# Fitting a minibinder to a methionine-rich surface

How does a small helical protein grip a surface full of methionine? These side chains are greasy and flexible, and they offer few directional interactions to fix a partner in place. That is the problem posed by our target, a DUF305 domain-containing protein from Pseudomonadota.

Target sequence: MRSIRSTFICACLLPFFTVGAQAHDHAALPVTHGTPEAAFMQDNQVAMDKMMAGMAIKPAGNIDEDFLAMMASHHQGAIDMAMAELRYGTHPQLRRIAQEIIVTQQQEITAMYQALGKPLPPSQPAPDQITPVSQPVP

Starting binder: SPEDEKALREFLEAFADLERAAASGDGKKFLEALINAIEKYQGLSPEFKKPGARMIFFLLWDVQ

Computed backbone of the complex, before any changes:
């Protein structure tokens, strides 16, 4: 499983770096507003931006606290992206994987705080992360 | 642009250092390399920020 994910990371990066050369002005952007795919991509972008902002820490002189600050942001980003899959995804196996990601990433966040003897942060998820979008579709 | 290409090279070098630091098992080197990779990420042009963020995300996922 990890080897497959590492290969996927490399493969995904290469297409992204060649997008400009292929004149894909309608590739990701033509999946525009009003579709589940567009909403999924937007939720992923929000999650990624929040994660990257949270990882841009100023070193505090304590490696373990710096590690916690950076890795908690990373794990929350993974949770947020998995929530987007549960919100908009339809593939049963991928939704099951998304559920596993949420559970394991949350457990690791908790474990890191406990390892440093810190109280857990307040758990207040964003409203759009809690409930799958459910409405009748013809 | 030459400036965007330089920023991309600097990020890719920082990411390669991060991969090596992660493989080393040295937590201090890993954290220092991660901080540097995040810094170089911020210099990327908008079109490279998405794939750059995905590289860092999946590396961290793979490491944990």
């Amino acid at each position: 499983m990890r080897s497959i994910r590492s290969t996927f990371i490399c493969a995904c990066l290469l297409p992204f770096f060649t997008v400009g050369a292929q004149a894909h002005d309608h590739a990701a952007l033509p999946v525009t507003h009003g579709t589940p795919e567009a909403a999924f991509m937007q939720d992923n972008q929000v999650a990624m931006d929040k994660m990257m902002a949270g990882m841009a820490i100023k070193p505090a002189g304590n490696i373990d606290e710096d590690f916690l600050a950076m890795m908690a942001s990373h794990h929350q980003g993974a949770i947020d992206m998995a929530m987007a899959e549960l919100r908009y995804g339809t593939h049963p196996q991928l939704r099951r994987i998304a559920q596993e990601i949420i559970v394991t990433q949350q457990q690791e966040i908790t474990a890191m705080y406990q390892a440093l003897g810190k109280p857990l942060p307040p758990s207040q998820p964003a409203p759009d992360q809690i409930t799958p979008v459910s409405q009748p579709v013809p | 642009s030459p400036e965007d290409e330089k920023a991309l090279r600097e990020f890719l070098e920082a990411f390669a250092d991060l991969e090596r630091a992660a493989a080393s098992g040295d937590g201090k080197k890993f954290l220092e390399a991660l901080i540097n990779a995040i810094e170089k990420y911020q210099g990327l042009s908008p079109e490279f920020k998405k794939p750059g963020a995905r590289m860092i995300f999946f590396l961290l996922w793979d490491v944990q």

Every structure and every effect on binding described here comes from computation, with nothing measured in an experiment.

## Y41L and W61Y

What happens if two aromatic side chains shrink, through Y41L in the binder's second helix and W61Y in its third? The design underperforms the start in silico and is set aside. Neither binder can be placed reliably on the target, so contacts cannot explain the difference.

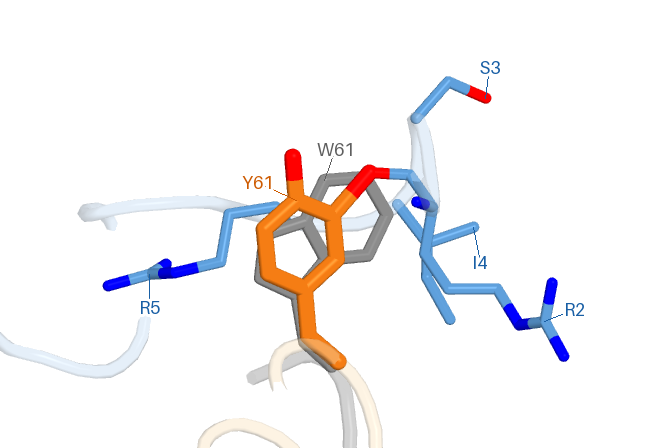
W61Y near target Arg2, Ser3, Ile4 and Arg5, with the old binder overlaid on the new pose (old side chain gray, new orange, target residues blue). The close-ups each come from a single predicted structure, whose polar contacts are dashed; the text goes by what most predictions agree on, which may be fewer bonds.

## L34R and D62G

How about L34R in helix 2 together with D62G in helix 3? This pair is inferior by the score, and we keep the start. Again, both placements are too uncertain to interpret.

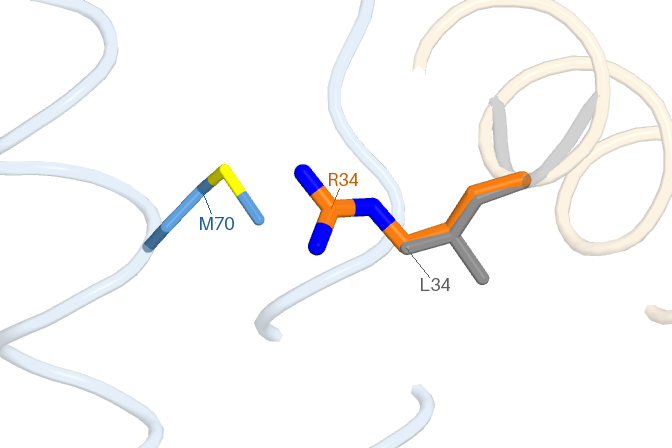
L34R near target Met70, with the old binder overlaid on the new pose.

## F48D

What does F48D do, exchanging a ring for an acid in helix 3? The modelled interaction gets far stronger, making this the best design so far. The binder now has a well-defined placement, yet its Asp48 makes no lasting target contact. The benefit may be indirect, since aspartate often suits the beginning of a helix.

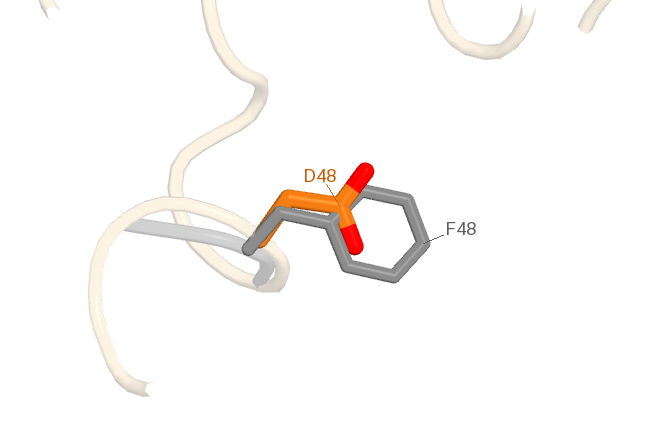
F48D, with the old binder overlaid on the new pose and no target residue near enough to draw.

## I38L

Does moving one methyl group matter, as I38L does in helix 2? It is expected to hurt badly, so isoleucine stays. Binder Ile38 rests against target Met52, Met55 and Ala56, whereas the leucine design finds no dependable placement. The two residues are similarly greasy, which points to shape as the cause.

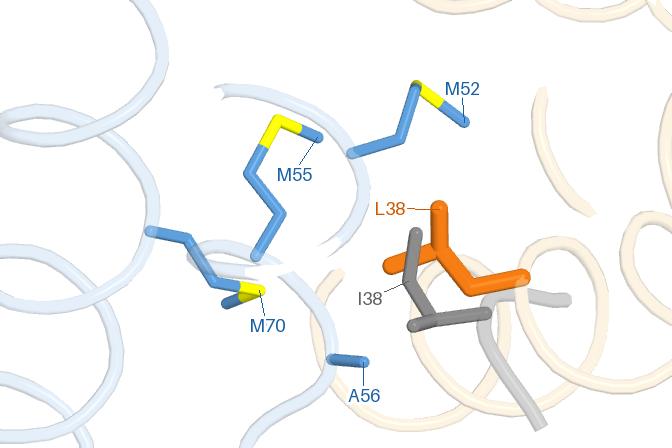
I38L beside target Met52, Met55, Ala56 and Met70.

## L34W

And if L34W puts a large ring on helix 2? It is predicted to destabilize the complex greatly and is dropped. Binder Leu34 touches target Met70, but with tryptophan the binding mode becomes uncertain. There is probably too little room for an indole.

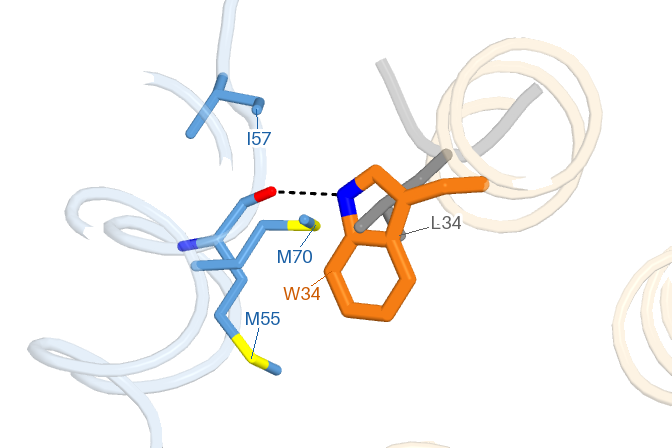
L34W beside target Met55, Ile57 and Met70.

## I38V and D62H

What comes of combining I38V in helix 2 with D62H in helix 3? The design outperforms the best so far in silico, and both mutations are carried forward. Binder Val38 retains target Met52, Met55 and Ala56 and adds Met70, while binder Leu34 gains target Met55. Valine keeps the branch near the backbone that leucine lacks, and its smaller size may let the helix settle closer. Position 62 makes no persistent contact before or after, though the credit cannot be divided between the mutations.

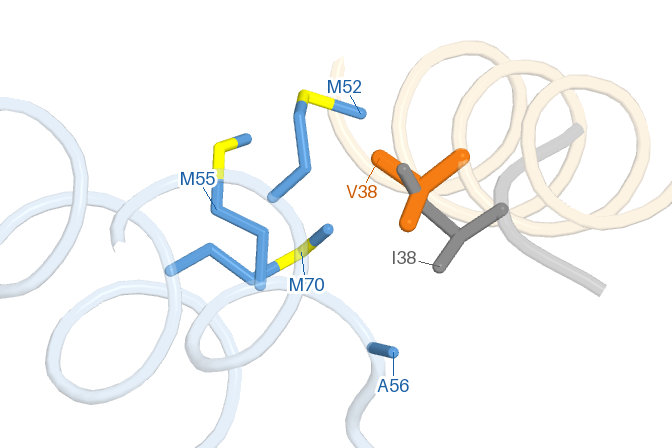
I38V among target Met52, Met55, Ala56 and Met70.

## L34R

How does L34R fare without an accompanying mutation? By the score it is far inferior to the best design so far, so leucine remains. Binder Leu34 lies against target Met55 and Met70, and arginine leaves the complex poorly defined. Burying a charge among methionines is likely costly, and arginine, like tryptophan, needs more room.

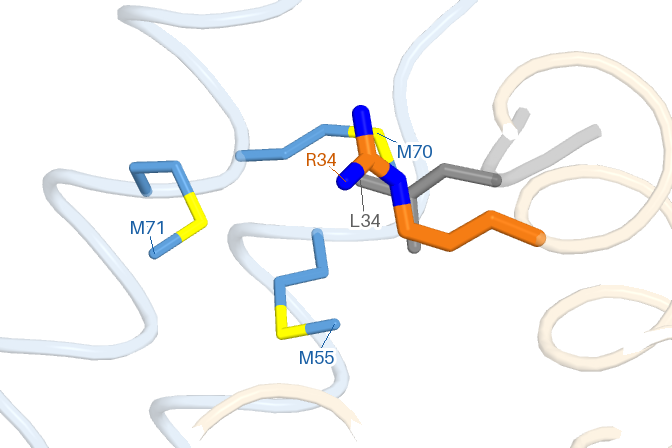
L34R beside target Met55, Met70 and Met71.

## R54S

What if R54S trims a long side chain on helix 3? The modelled interaction gets weaker, and serine is not kept. Binder Arg54 only grazes target Gln45 and Met48, and serine holds on to neither. The binder also shifts, separating its Leu12, Val38 and Met55 from target Phe8, Met70 and Cys12, respectively. A larger side chain here may help set the orientation.

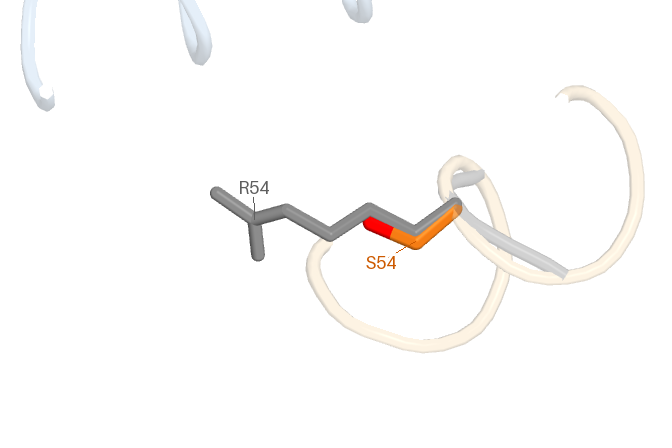
R54S, with the old binder overlaid on the new pose and no target residue within drawing range.

## L31M and L60K

What follows when two leucines change, L31M in helix 2 and L60K in helix 3? The design underperforms severely in silico and is discarded. Binder Leu31 meets target Ile63 and Asp66, and binder Leu60 meets target Met55 and His74. After mutation, no arrangement is trustworthy. Lysine's charge is a plausible culprit, but its effect is not isolated.

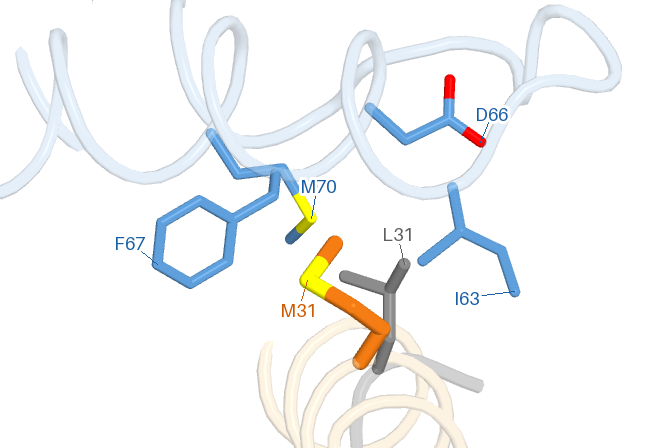
L31M beside target Ile63, Asp66, Phe67 and Met70.

## F57T and W61H

How does helix 3 respond to the smaller, more polar pair F57T and W61H? Together they are predicted to destabilize the complex sharply, so neither stays. Binder Phe57 nestles among target Met48, Met51, His74, Ala78 and Met81. Binder Trp61 contacts target His74, Ala78 and Ile101, with a backbone hydrogen bond to that histidine. The mutant has no clear placement, presumably because much of this packing is lost.

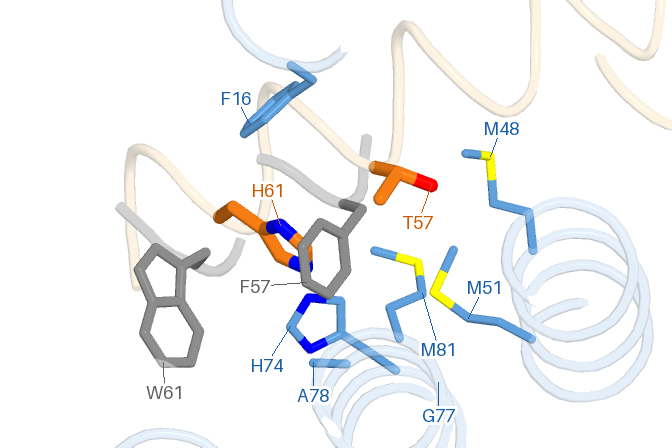
F57T and W61H near target residues including Met48, Met51, His74, Ala78 and Met81.

## I35A and Y41H

What about I35A and Y41H, both on helix 2? The modelled interaction becomes much weaker, and we keep the original residues. Binder Ile35 leans on target Pro59 and Met70, and binder Tyr41 on target Met52. The mutant cannot be positioned with confidence. Lost nonpolar surface at either position could be responsible.

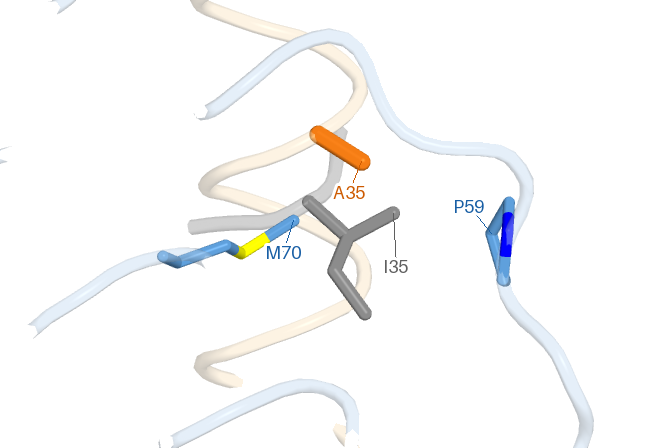
I35A beside target Pro59 and Met70.

## L8W

Turning to helix 1, what does L8W do? It is expected to hurt and is left behind. Binder Leu8 touches target Arg5, whereas tryptophan meets target His24 as the binder shifts. Binder Ala53 gains target Met48, but binder Leu12 and Met55 lose target Phe8 and Cys12, as with R54S. The new contacts apparently do not repay the rearrangement.

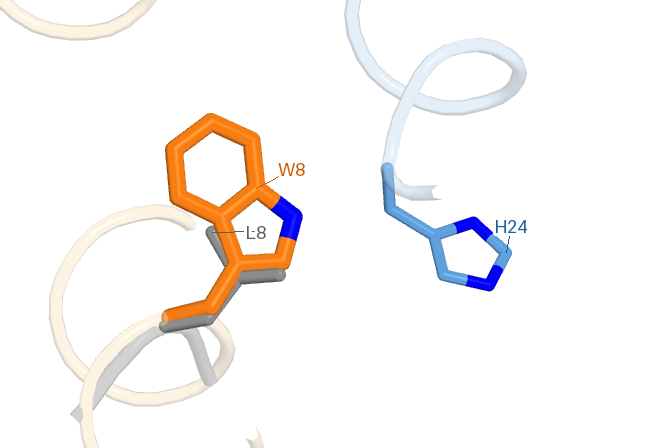
L8W near target His24, with the old binder overlaid on the new pose.

## F57L and W61Y

Where does the conservative pair F57L and W61Y land? It is far inferior by the score, and we keep neither mutation. Leucine is still greasy and tyrosine still aromatic, yet the packing around target His74 and Ala78 gives way to an uncertain placement. Size and shape seem to matter at one or both positions.

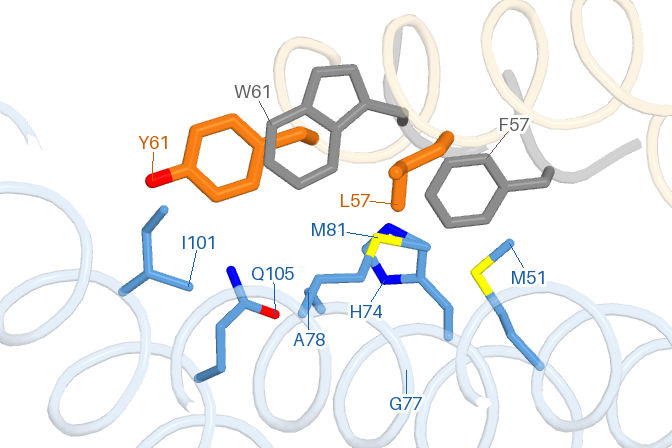
F57L and W61Y near target residues including Met51, His74, Ala78, Met81 and Ile101.

## R54Y

And if R54Y puts a ring in place of the arginine on helix 3? It is predicted to stabilize the complex, giving a new best design so far. Binder Tyr54 settles against target Met48, which arginine merely brushes, and binder Leu60 gains target Met71. Aromatic rings pair well with methionine, which may explain why tyrosine ranks above both arginine and serine.

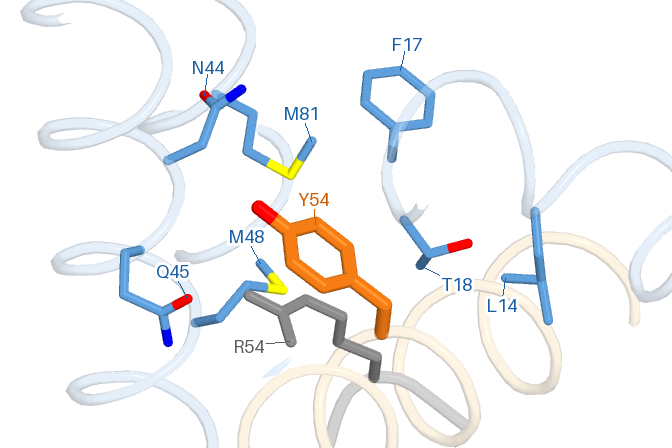
R54Y near target residues including Asn44, Gln45, Met48 and Met81.

## A53T

What does a modest enlargement next door, A53T, bring? The design underperforms heavily in silico, so alanine stays. Binder Ala53 sits against target Met52, and with threonine no convincing binding mode emerges. The spot may be too tight for a branched side chain or too greasy for a hydroxyl.

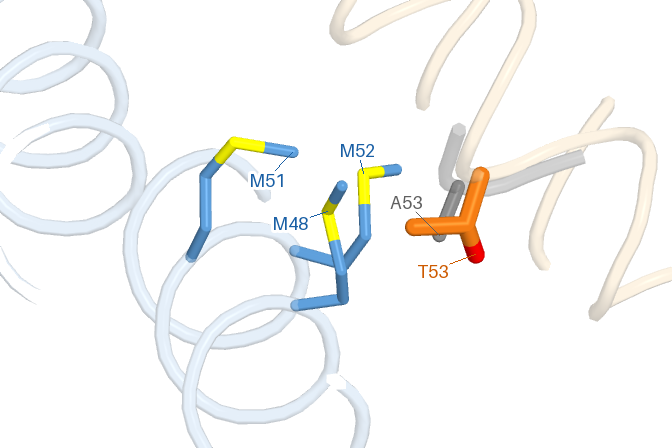
A53T beside target Met48, Met51 and Met52.

## E47F and F57H

What if helix 3 gains one phenylalanine and loses another, through E47F and F57H? The pair is expected to hurt greatly and is not adopted. Binder Glu47 hydrogen-bonds to target His24, whereas Phe47 finds no stable partner. Binder His57 retains target Met48, Met51, Ala78 and Met81, and it hydrogen-bonds to His74 but no longer packs against it.

The binder shifts, and its Gln64 gains a hydrogen bond to target Gln105. Meanwhile, binder Val38 loses target Met52, and binder Ile56 loses target Met52 and Met55. The polar gain seems poor compensation, though neither mutation can be blamed alone.

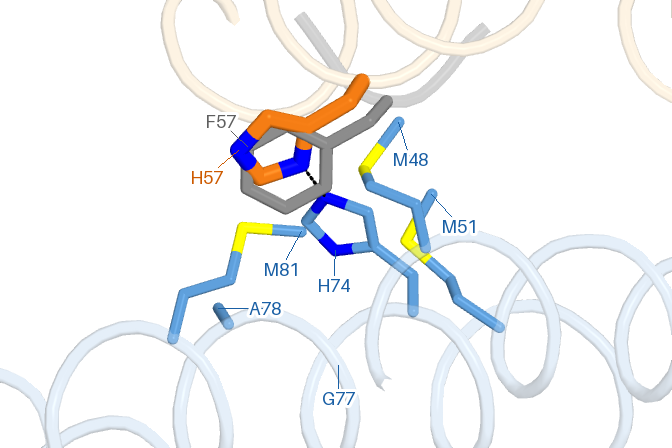
F57H among target Met48, Met51, His74, Gly77, Ala78 and Met81.

## What this target wants

The best design overall carries I38V, F48D, R54Y and D62H, and it far outperforms the start in silico.

Its sequence: SPEDEKALREFLEAFADLERAAASGDGKKFLEALINAVEKYQGLSPEDKKPGAYMIFFLLWHVQ

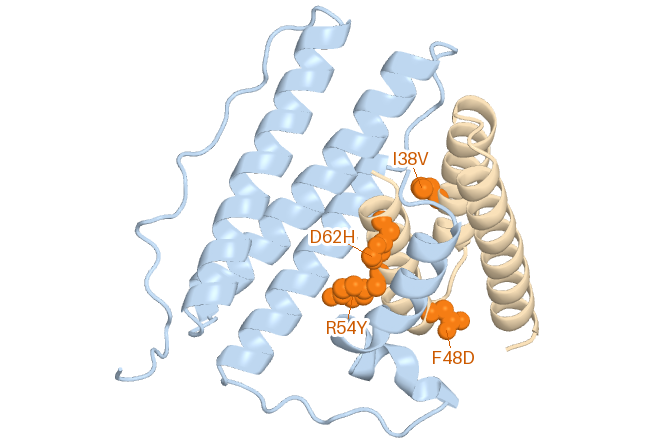
The final complex, with the target pale blue, the binder pale orange and side chains that differ from the start as orange spheres.

The predictions favor a closely fitted, largely nonpolar face built from binder helices 2 and 3. On helix 2, Leu31, Leu34, Ile35 and Val38 supply aliphatic packing, with all but Leu31 touching target Met70, while binder Tyr41 reaches target Met52. On helix 3, small Ala53 and aliphatic Ile56 and Leu60 meet target methionines. The binder's rings complete the face: Tyr54 on target Met48, and Phe57 and Trp61 around target His74 and Ala78.

Polar residues sit at the margins, where binder Glu47 and Gln64 hydrogen-bond to target His24 and His75. Aspartate is strongly favored over phenylalanine at binder position 48, even without a lasting contact.

The predictions argue against bulk or charge at binder position 34, leucine at 38, threonine at 53, serine at 54 and tryptophan at 8. Paired mutations also caution against shrinking the rings at 57 and 61 or placing a charge at 60. Flexible as its methionines are, this target appears to want nonpolar side chains of a particular size and shape.